The target was a YdhG-like domain-containing protein: MAGAQDPEAVLAAIALWPEPDRSLALRLHALVQEAAPHLTLRLWYGMPAYALKGKVVCFFQPAHRFKTRYATLGFTDQARLDQGRMWPVAFALKDLGLEEEAQVQALLRRAVG

The starting antibody Fv, numbered sequentially along each chain, was: VH: QVQLQESGPGLVKPSETLSLTCTVSGFSISDYNLHWVRQAPGKGLEWLGVIVGAGLAYYNTPFTSRLTISVDTSKNQFSLKLSSVTAADTAVYYCARDSDEAIDHWGQGTLVTVSS VL: EIVLTQSPDFQSVTPKEKVTITCRASQSVSSYLHWYQQKPDQSPKLLIKHASTLESGIPSRFSGSGSGTDFTLTINSLEAEDAATYYCQQAYFLPLTFGQGTKLEIK

In silico complex, binder last:
């Protein structure tokens, strides 16, 4: 069995990441556990991802590995974020203050809703 | 029965865009990650990219400026466009499906030759 | 980029012998390492997924082992139809990469 599907192994891998990706990914994990506790952490192409019934709902794209200016919180079409004719599915994360954490929690609750 | 089939022109002129379509049956493309892989004559396998949920695509580094992978869920098809081709892009092109990050089904492949 | 190096590049083998092919990754890929068989003029076919799980429909003479950086594909009594090129592929981290291939021919 692939050890990358064990949440503890994924968290151990994240702990070796450079900042700010490490702190952002760990904080996102805590927010997912609170707002969407039925999602299961796994590794998905090197990204921490949160799945329901084996289907990825959201994922964290680390800036250091993708060589981007910021990390990304992304949502797949398994996320129930539909609203009107257009809605956001990807968010830049540079830091997570109280306001940003509240927004992320609301997104997570809607995605699994 | 799961099947994937590549289609498109077998001959493309240098500097033009290579365009291929993969038509699938036996599964919905929205349920799986979908790949393009190529193989130059007599050479090994080269991963080009993957498209995952909601049309989110990731490309191999040399192709990030030239390659687009897209889906059409209404036709159960996904496609490849590779711009500004040269003779080095001559290859057999495969579309493929993965389950749990292992590519479990491959198309038959289609040879695309880049030549004047 | 995770580089996969297979050994040997080529091997001429006798039927019924045991064949071992290795794949070494430049950094850990955990168990996200797969093996494919490609016969001449055919598409690749998945043999072993996640280092050691035999794909449905693949003969039991094929097996895989390893984790981290060192992986082995074993053919435990080679059949004539096993003449092919074998590729390892990691799916642990993007971009996905293949080994350079190992060609097996029958003596």
């Amino acid at each position: 069995m692939a050890g990358a599907q064990d949440p503890e192994a994924v968290l151990a891998a994240i702990a070796l990441w450079p900042e700010p990706d490490r702190s952002l990914a760990l904080r996102l994990h805590a927010l997912v556990q609170e707002a969407a506790p039925h999602l299961t952490l796994r590794l998905w192409y090197g990204m921490p991802a949160y799945a329901l019934k084996g289907k990825v709902v959201c994922f964290f794209q680390p800036a250091h590995r993708f060589k981007t200016r910021y990390a990304t919180l992304g949502f797949t079409d398994q996320a129930r974020l539909d609203q009107g004719r257009m809605w956001p599915v990807a968010f830049a994360l540079k830091d997570l203050g109280l306001e940003e954490e509240a927004q992320v929690q609301a997104l997570l609750r809607r995605a699994v809703g | 029965q799961v099947q994937l089939q590549e289609s498109g022109p077998g001959l493309v002129k240098p500097s033009e865009t290579l365009s291929l379509t993969c038509t699938v049956s036996g599964f919905s493309i929205s349920d799986y990650n979908l790949h393009w892989v190529r193989q130059a004559p007599g050479k090994g396998l080269e991963w080009l990219g993957v498209i995952v949920g909601a049309g989110l695509a990731y490309y191999n580094t040399p192709f990030t400026s030239r390659l687009t992978i897209s889906v059409d869920t209404s036709k159960n098809q996904f496609s490849l466009k590779l711009s500004s081709v040269t003779a080095a892009d001559t290859a057999v092109y495969y579309c493929a499906r993965d389950s749990d990050e292992a590519i479990d089904h491959w198309g038959q492949g289609t040879l695309v030759t880049v030549s004047s | 980029e995770i580089v996969l190096t297979q050994s040997p590049d080529f091997q001429s083998v006798t039927p019924k012998e045991k064949v071992t092919i290795t794949c070494r990754a430049s950094q850990s890929v955990s168990s996200y390492l797969h093996w494919y068989q490609q016969k001449p003029d055919q598409s690749p076919k998945l043999l072993i997924k996640h280092a050691s799980t035999l794909e449905s429909g693949i003969p039991s003479r094929f097996s895989g082992s390893g984790s981290g950086t060192d992986f082995t594909l074993t053919i435990n009594s080679l059949e004539a139809e096993d003449a092919a090129t074998y590729y390892c592929q990691q799916a642990y981290f993007l971009p996905l990469t293949f080994g350079q291939g190992t060609k097996l021919e029958i003596k």

All structures and binding effects described here were inferred by computation, not measured.

The first variant had glycine in place of heavy-chain Tyr58 and threonine in place of light-chain Ser30: a far worse predicted binder than the starting design, which remained the reference. Tyr58 had rested against target Met47, Gln61 and Phe66 and hydrogen-bonded to Gln61, whereas Ser30 had only grazed target Gly3 and Ala4. The variant could not be placed reliably, but losing the aromatic ring seemed the likelier cause.

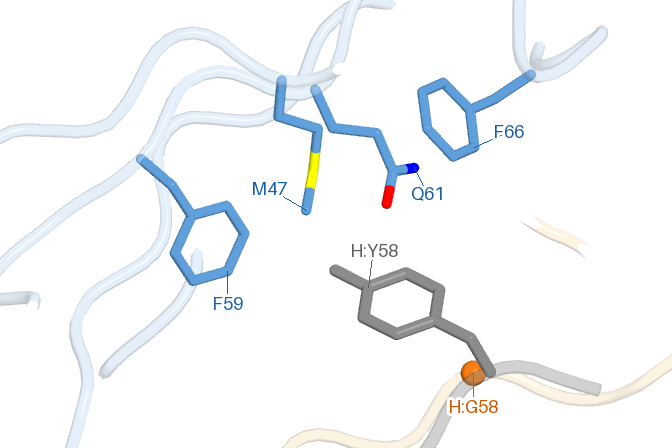
Glycine in place of heavy-chain Tyr58, with the old side chain gray, the new residue orange and target Met47, Phe59, Gln61 and Phe66 blue. Throughout, dashed lines are the polar contacts of just the one model drawn; some don't hold up in repeat predictions, and the text doesn't count them.

Should the binder carry tyrosine in place of heavy-chain His35 and phenylalanine in place of light-chain Tyr92, its affinity was predicted to fall. His35 had lightly touched target Tyr45, while Tyr92 had lain against target Leu43 and shared a backbone hydrogen bond with target Gly46. No dependable structure emerged to explain the loss.

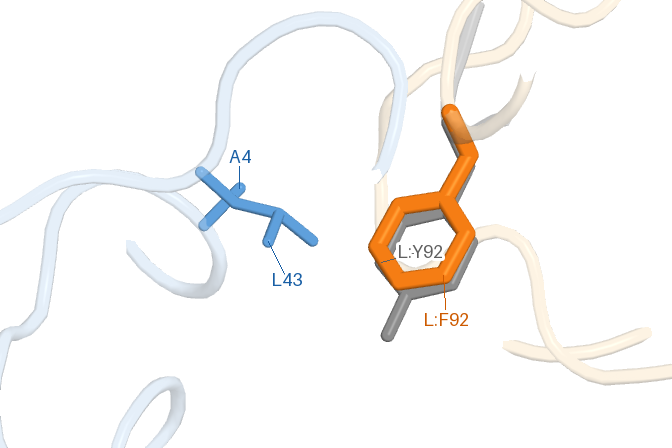
Phenylalanine in place of light-chain Tyr92, with target Ala4 and Leu43.

For proline in place of heavy-chain Asn33 and aspartate in place of heavy-chain Val52, the predicted verdict was strongly unfavorable. Asn33 had hydrogen-bonded to target Tyr45, and Val52 had contacted target Trp44. The new arrangement was uncertain, but removing a polar side chain and charging a hydrophobic contact could each have been costly.

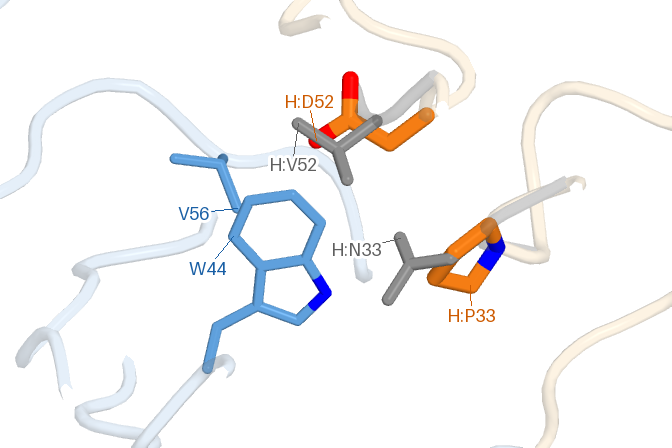
Aspartate in place of heavy-chain Val52 and proline in place of heavy-chain Asn33, with the old binder overlaid on the new pose beside target Trp44 and Val56.

Next came arginine in place of heavy-chain Ser30 and aspartate in place of heavy-chain Asn33: a better predicted binder, and the new reference. Where serine had brushed target Asp77 and Gln78, arginine formed a salt bridge with Asp77. Asp33 kept the hydrogen bond to target Tyr45, packed against that residue and added a bond to target Trp44, plausibly because a carboxylate can accept from both aromatic side chains. Heavy-chain Asp31 also gained contact with target Lys55, while heavy-chain Glu101 and light-chain Tyr32 gained hydrogen bonds to target Gln5 and the Ala4 backbone, respectively. Neither edit could be credited alone.

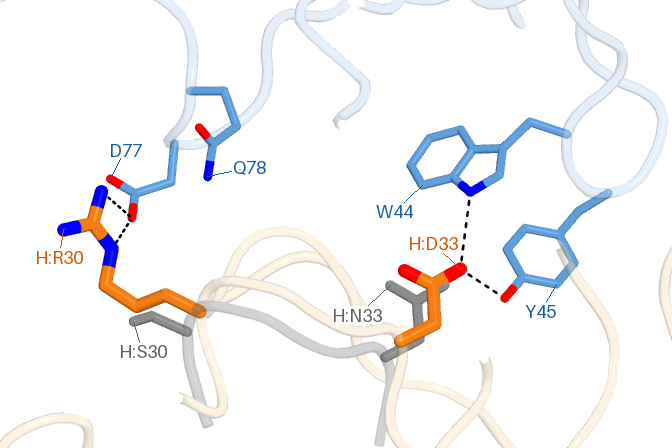
Aspartate in place of heavy-chain Asn33 and arginine in place of heavy-chain Ser30, with target Trp44, Tyr45, Asp77 and Gln78.

With tryptophan in place of heavy-chain Glu101 and valine in place of light-chain Leu96, affinity was expected to fall sharply. Glu101 had engaged target Gln5, Arg42 and Trp44, including a salt bridge to the arginine, and Leu96 had leaned on target Tyr45. Tryptophan may have been too bulky or valine too short, though no reliable model supported either reading.

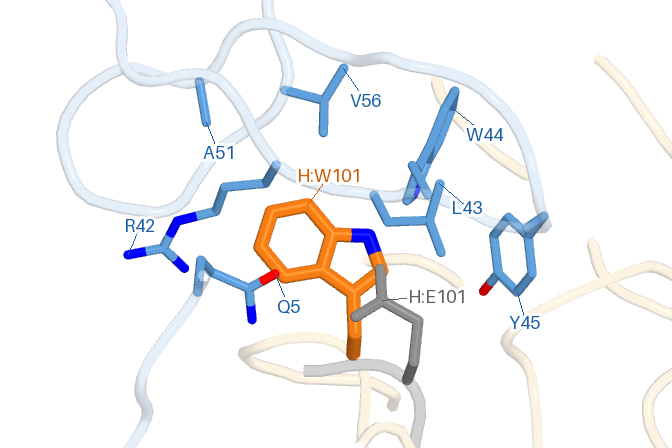
Tryptophan in place of heavy-chain Glu101, with target residues including Gln5, Arg42, Trp44 and Tyr45.

On glutamate in place of heavy-chain Asp31 and serine in place of heavy-chain Tyr58, the computed verdict was strongly unfavorable. Asp31 had formed a salt bridge with target Lys55, and Tyr58 had met target Met47, Gln61 and Phe66. The binding geometry was unresolved, but since glutamate preserved the charge, suspicion fell mainly on the missing ring.

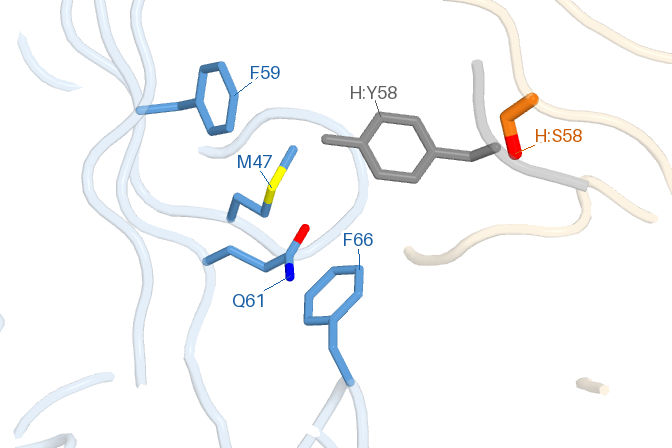
Serine in place of heavy-chain Tyr58, with target Met47, Phe59, Gln61 and Phe66.

Another variant had tyrosine in place of heavy-chain Arg30 and arginine in place of light-chain Tyr32: a far worse predicted binder. Tyr30 touched target Asp77 but could not form the salt bridge. Tyr32 had packed against target Ala4 and Leu43 and bonded to the Ala4 backbone, whereas its replacement brought a positive charge near target Arg42, probably causing repulsion. Light-chain Phe93 also lost contact with target Gly46, although heavy-chain Glu101 gained a bond to the target Tyr45 backbone.

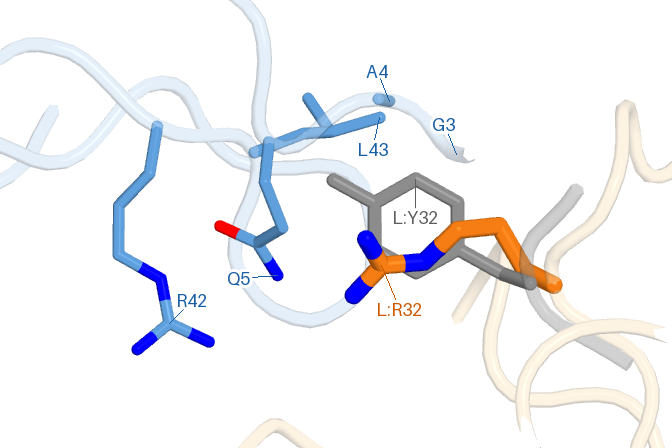
Arginine in place of light-chain Tyr32, with target Gly3, Ala4, Gln5, Arg42 and Leu43.

Should the binder carry lysine in place of heavy-chain Asp98 and isoleucine in place of light-chain Leu96, its affinity was predicted to drop. Lysine met target Tyr45 more fully than aspartate had, isoleucine preserved leucine's contact with it, and heavy-chain His35 gained a hydrogen bond to it. However, heavy-chain Glu101 lost its links to target Gln5 and Arg42, suggesting that the charge reversal disturbed nearby polar interactions.

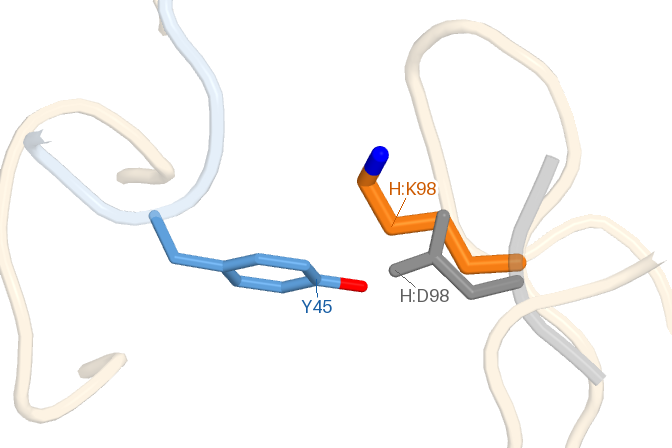
Lysine in place of heavy-chain Asp98, with target Tyr45.

For serine in place of heavy-chain Tyr58 and arginine in place of light-chain His50, the modelled verdict was unfavorable. Neither new residue held a consistent contact, whereas Tyr58 had engaged target Met47, Gln61 and Phe66, and His50 had rested on target Ala4. A new hydrogen bond from light-chain Tyr32 to target Gln5 apparently did not compensate.

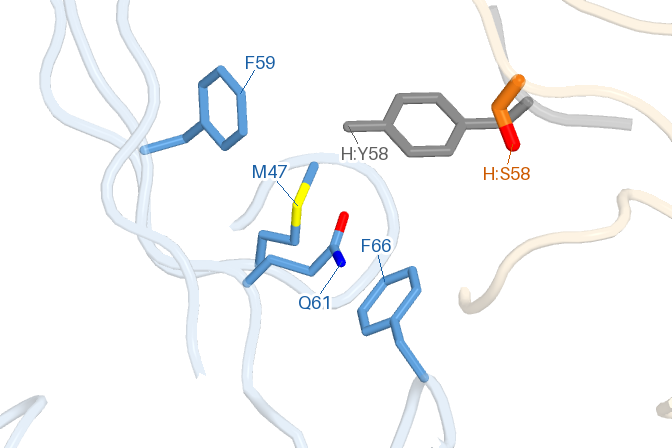
Serine in place of heavy-chain Tyr58, shown with target Met47, Phe59, Gln61 and Phe66.

Then came serine in place of heavy-chain Gly53 and phenylalanine in place of heavy-chain Tyr58: a better predicted binder, which became the reference. Serine settled against target Thr76 and Asp77, which glycine had scarcely reached. Phenylalanine retained contact with target Met47 but gave up the Gln61 hydrogen bond and close packing with Phe66. Heavy-chain Arg30 lost its salt bridge to target Asp77, and heavy-chain Asp31 its packing against target Lys55. The closer fit at position 53 may have outweighed these losses, though the edits were not tested separately.

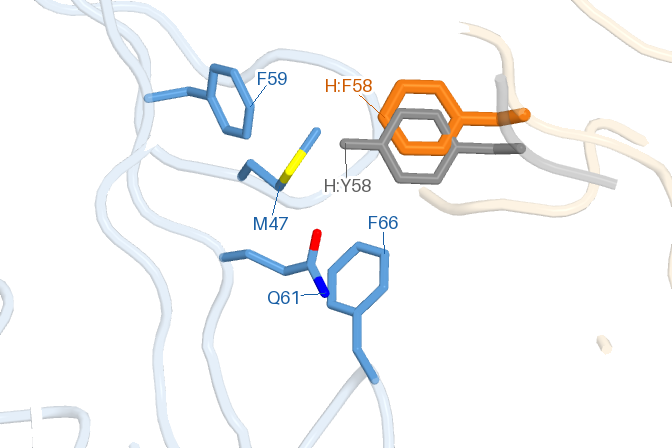
Phenylalanine in place of heavy-chain Tyr58, with target Met47, Phe59, Gln61 and Phe66.

With tyrosine in place of heavy-chain Val52 and tryptophan in place of light-chain Phe93, affinity was expected to fall steeply. Tyrosine kept valine's contact with target Trp44 and added Tyr45, while tryptophan covered target Gly46, Arg65 and Phe66 as phenylalanine had. Heavy-chain Glu101 lost its bond to target Gln5, but the heavy-chain Arg30 salt bridge returned. These contacts did not explain so large a decline.

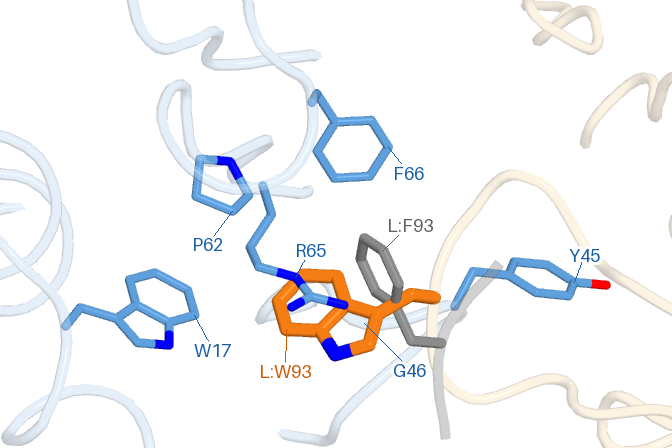
Tryptophan in place of light-chain Phe93, with target residues including Gly46, Arg65 and Phe66.

On threonine in place of heavy-chain Glu101 and phenylalanine in place of light-chain Leu94, the predicted verdict was favorable, and both edits entered the reference. Threonine exchanged glutamate's interactions with target Gln5, Arg42 and Trp44 for packing against Tyr45. Phenylalanine kept leucine's contact with target Tyr45 and also reached Phe66, while light-chain Phe93 drew away from target Gly46. Together, the edits may have enclosed the target's aromatic rings well enough to offset a lost salt bridge.

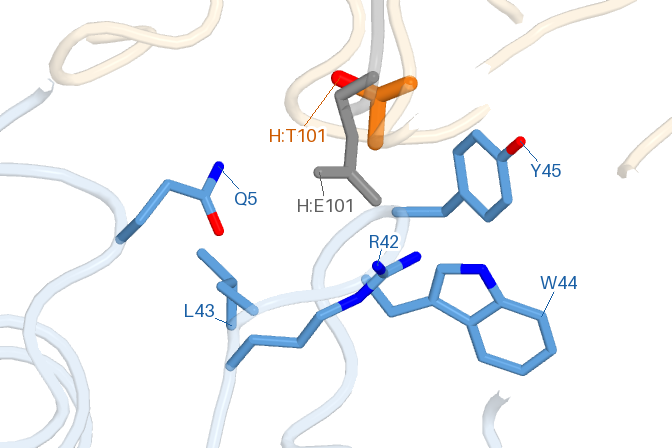
Threonine in place of heavy-chain Glu101, with target Gln5, Arg42, Leu43, Trp44 and Tyr45.

The next variant had phenylalanine in place of heavy-chain Ser53 and lysine in place of light-chain Ser30: a far worse predicted binder. In the reference, Ser53 touched target Thr76 and hydrogen-bonded to the Asp77 backbone. Phenylalanine contacted target Trp44 and Thr76 but lacked that bond, and heavy-chain Arg30 traded its backbone bond to target Gln78 for a salt bridge with Asp77. Lysine merely skimmed target Ala13 from a previously unengaged position, so the bulky ring seemed the likelier problem.

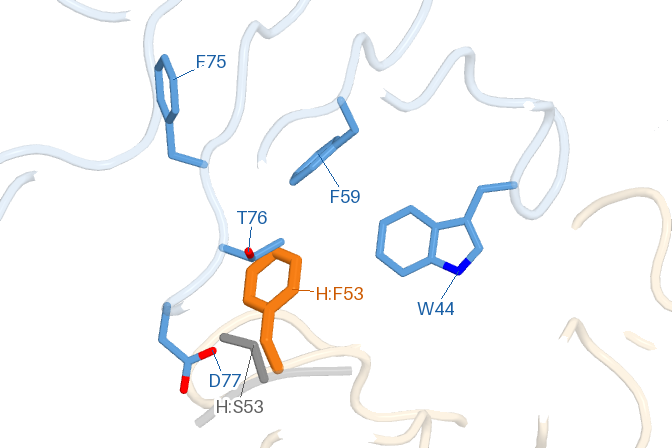
Phenylalanine in place of heavy-chain Ser53, with target Trp44, Phe59, Phe75, Thr76 and Asp77.

Should the light chain carry isoleucine in place of Phe94 and threonine in place of Leu96, affinity was predicted to fall sharply. Both replaced residues had pressed against target Tyr45, and Phe94 against target Phe66 as well. The complex could not be modelled with confidence, but smaller side chains may have left these rings poorly covered.

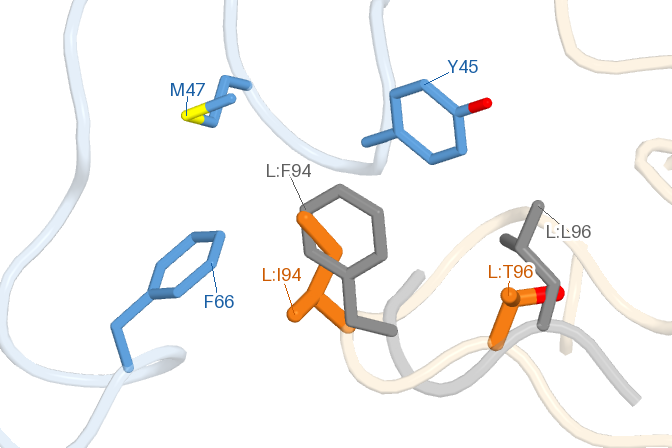
Isoleucine in place of light-chain Phe94 and threonine in place of light-chain Leu96, with target Tyr45, Met47 and Phe66.

For serine in place of light-chain Thr53 and tryptophan in place of light-chain Phe94, the computed verdict was strongly unfavorable. Position 53 made no lasting contact in either form. Tryptophan only grazed target Tyr45, where phenylalanine had fitted against both Tyr45 and Phe66. Target Tyr45 instead met heavy-chain Asp33, Val50 and Val52 and parted from heavy-chain Thr101, suggesting that the larger ring rearranged the interface.

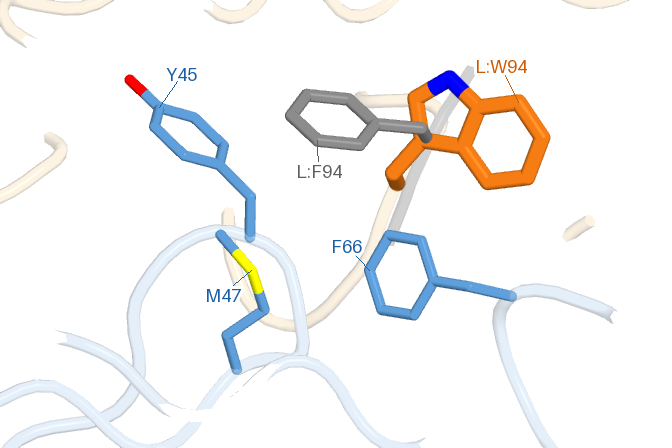
Tryptophan in place of light-chain Phe94, with target Tyr45, Met47 and Phe66.

A further variant had leucine in place of heavy-chain Phe58 and tyrosine in place of light-chain Phe94: a far worse predicted binder. Phe58 had by then only lightly touched target Met47 and Phe66, and leucine lay against target Tyr45 instead. Tyr94 kept the contact with target Phe66 but not with Tyr45, which again left heavy-chain Thr101 for heavy-chain Asp33 and Val50. Altered seating of target Tyr45 was a plausible cause, attributable to either edit.

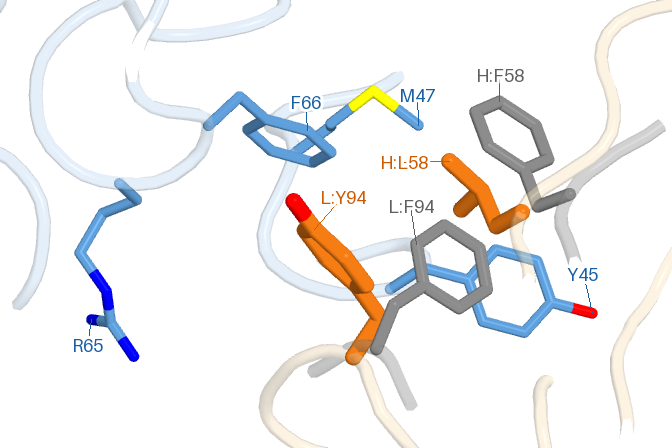
Tyrosine in place of light-chain Phe94 and leucine in place of heavy-chain Phe58, with target Tyr45, Met47, Arg65 and Phe66.

With aspartate in place of both heavy-chain Ser53 and light-chain Tyr32, affinity was expected to drop steeply. Asp53 lost serine's packing and hydrogen bond and hardly reached target Asp77 and Gln78, perhaps through repulsion between the carboxylates. Asp32 retained only a faint contact with target Ala4, where tyrosine had covered Ala4, Gln5 and Leu43 and hydrogen-bonded to Ala4 and Gln5. Bonds from heavy-chain Arg30 to target Gln78 and from heavy-chain Asp33 to target Trp44 also disappeared.

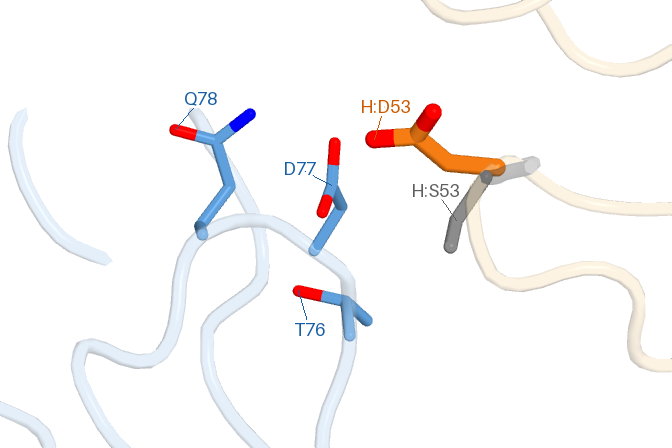
Aspartate in place of heavy-chain Ser53, with target Thr76, Asp77 and Gln78.

The best design overall carried heavy-chain Arg30, Asp33, Ser53, Phe58 and Thr101 together with light-chain Phe94. Its interface was modelled with confidence, and it was predicted to bind far better than the starting antibody.

Its sequence was: VH: QVQLQESGPGLVKPSETLSLTCTVSGFSIRDYDLHWVRQAPGKGLEWLGVIVSAGLAFYNTPFTSRLTISVDTSKNQFSLKLSSVTAADTAVYYCARDSDTAIDHWGQGTLVTVSS VL: EIVLTQSPDFQSVTPKEKVTITCRASQSVSSYLHWYQQKPDQSPKLLIKHASTLESGIPSRFSGSGSGTDFTLTINSLEAEDAATYYCQQAYFFPLTFGQGTKLEIK

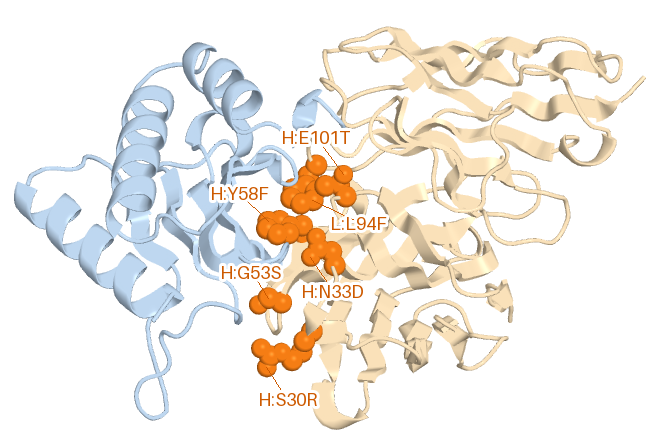
The whole final complex, with the target pale blue, the binder pale orange and side chains differing from the start as orange spheres.

Taken together, the predictions favored a binder fitted closely around target Trp44 and Tyr45, although paired edits left individual preferences tentative. Heavy-chain Asp33 hydrogen-bonded to both and heavy-chain Asp98 to Tyr45, while heavy-chain Val52 and Thr101 and light-chain Phe94 and Leu96 supplied the packing. Around this core, they favored phenylalanine at light-chain positions 93 and 94 against target Phe66, an aromatic ring at heavy-chain position 58 near target Met47, and a small, uncharged polar residue at heavy-chain position 53 beside target Thr76 and Asp77, with heavy-chain Arg30 reaching the same loop. Light-chain Tyr32 and Tyr92 covered target Ala4, Gln5 and Leu43, heavy-chain Leu56 met target Phe59, and heavy-chain Asp100 paired with target Arg42.

The predictions disfavored variants with a charge at light-chain position 32, lysine at heavy-chain position 98, aspartate or an aromatic ring at heavy-chain position 52 or 53, or no ring at heavy-chain position 58. They also disfavored those that replaced light-chain Leu96, put isoleucine or tyrosine at light-chain position 94, or introduced tryptophan at heavy-chain position 101 or light-chain position 93 or 94. Around the target's aromatic residues, matching shape appeared to matter more than adding bulk.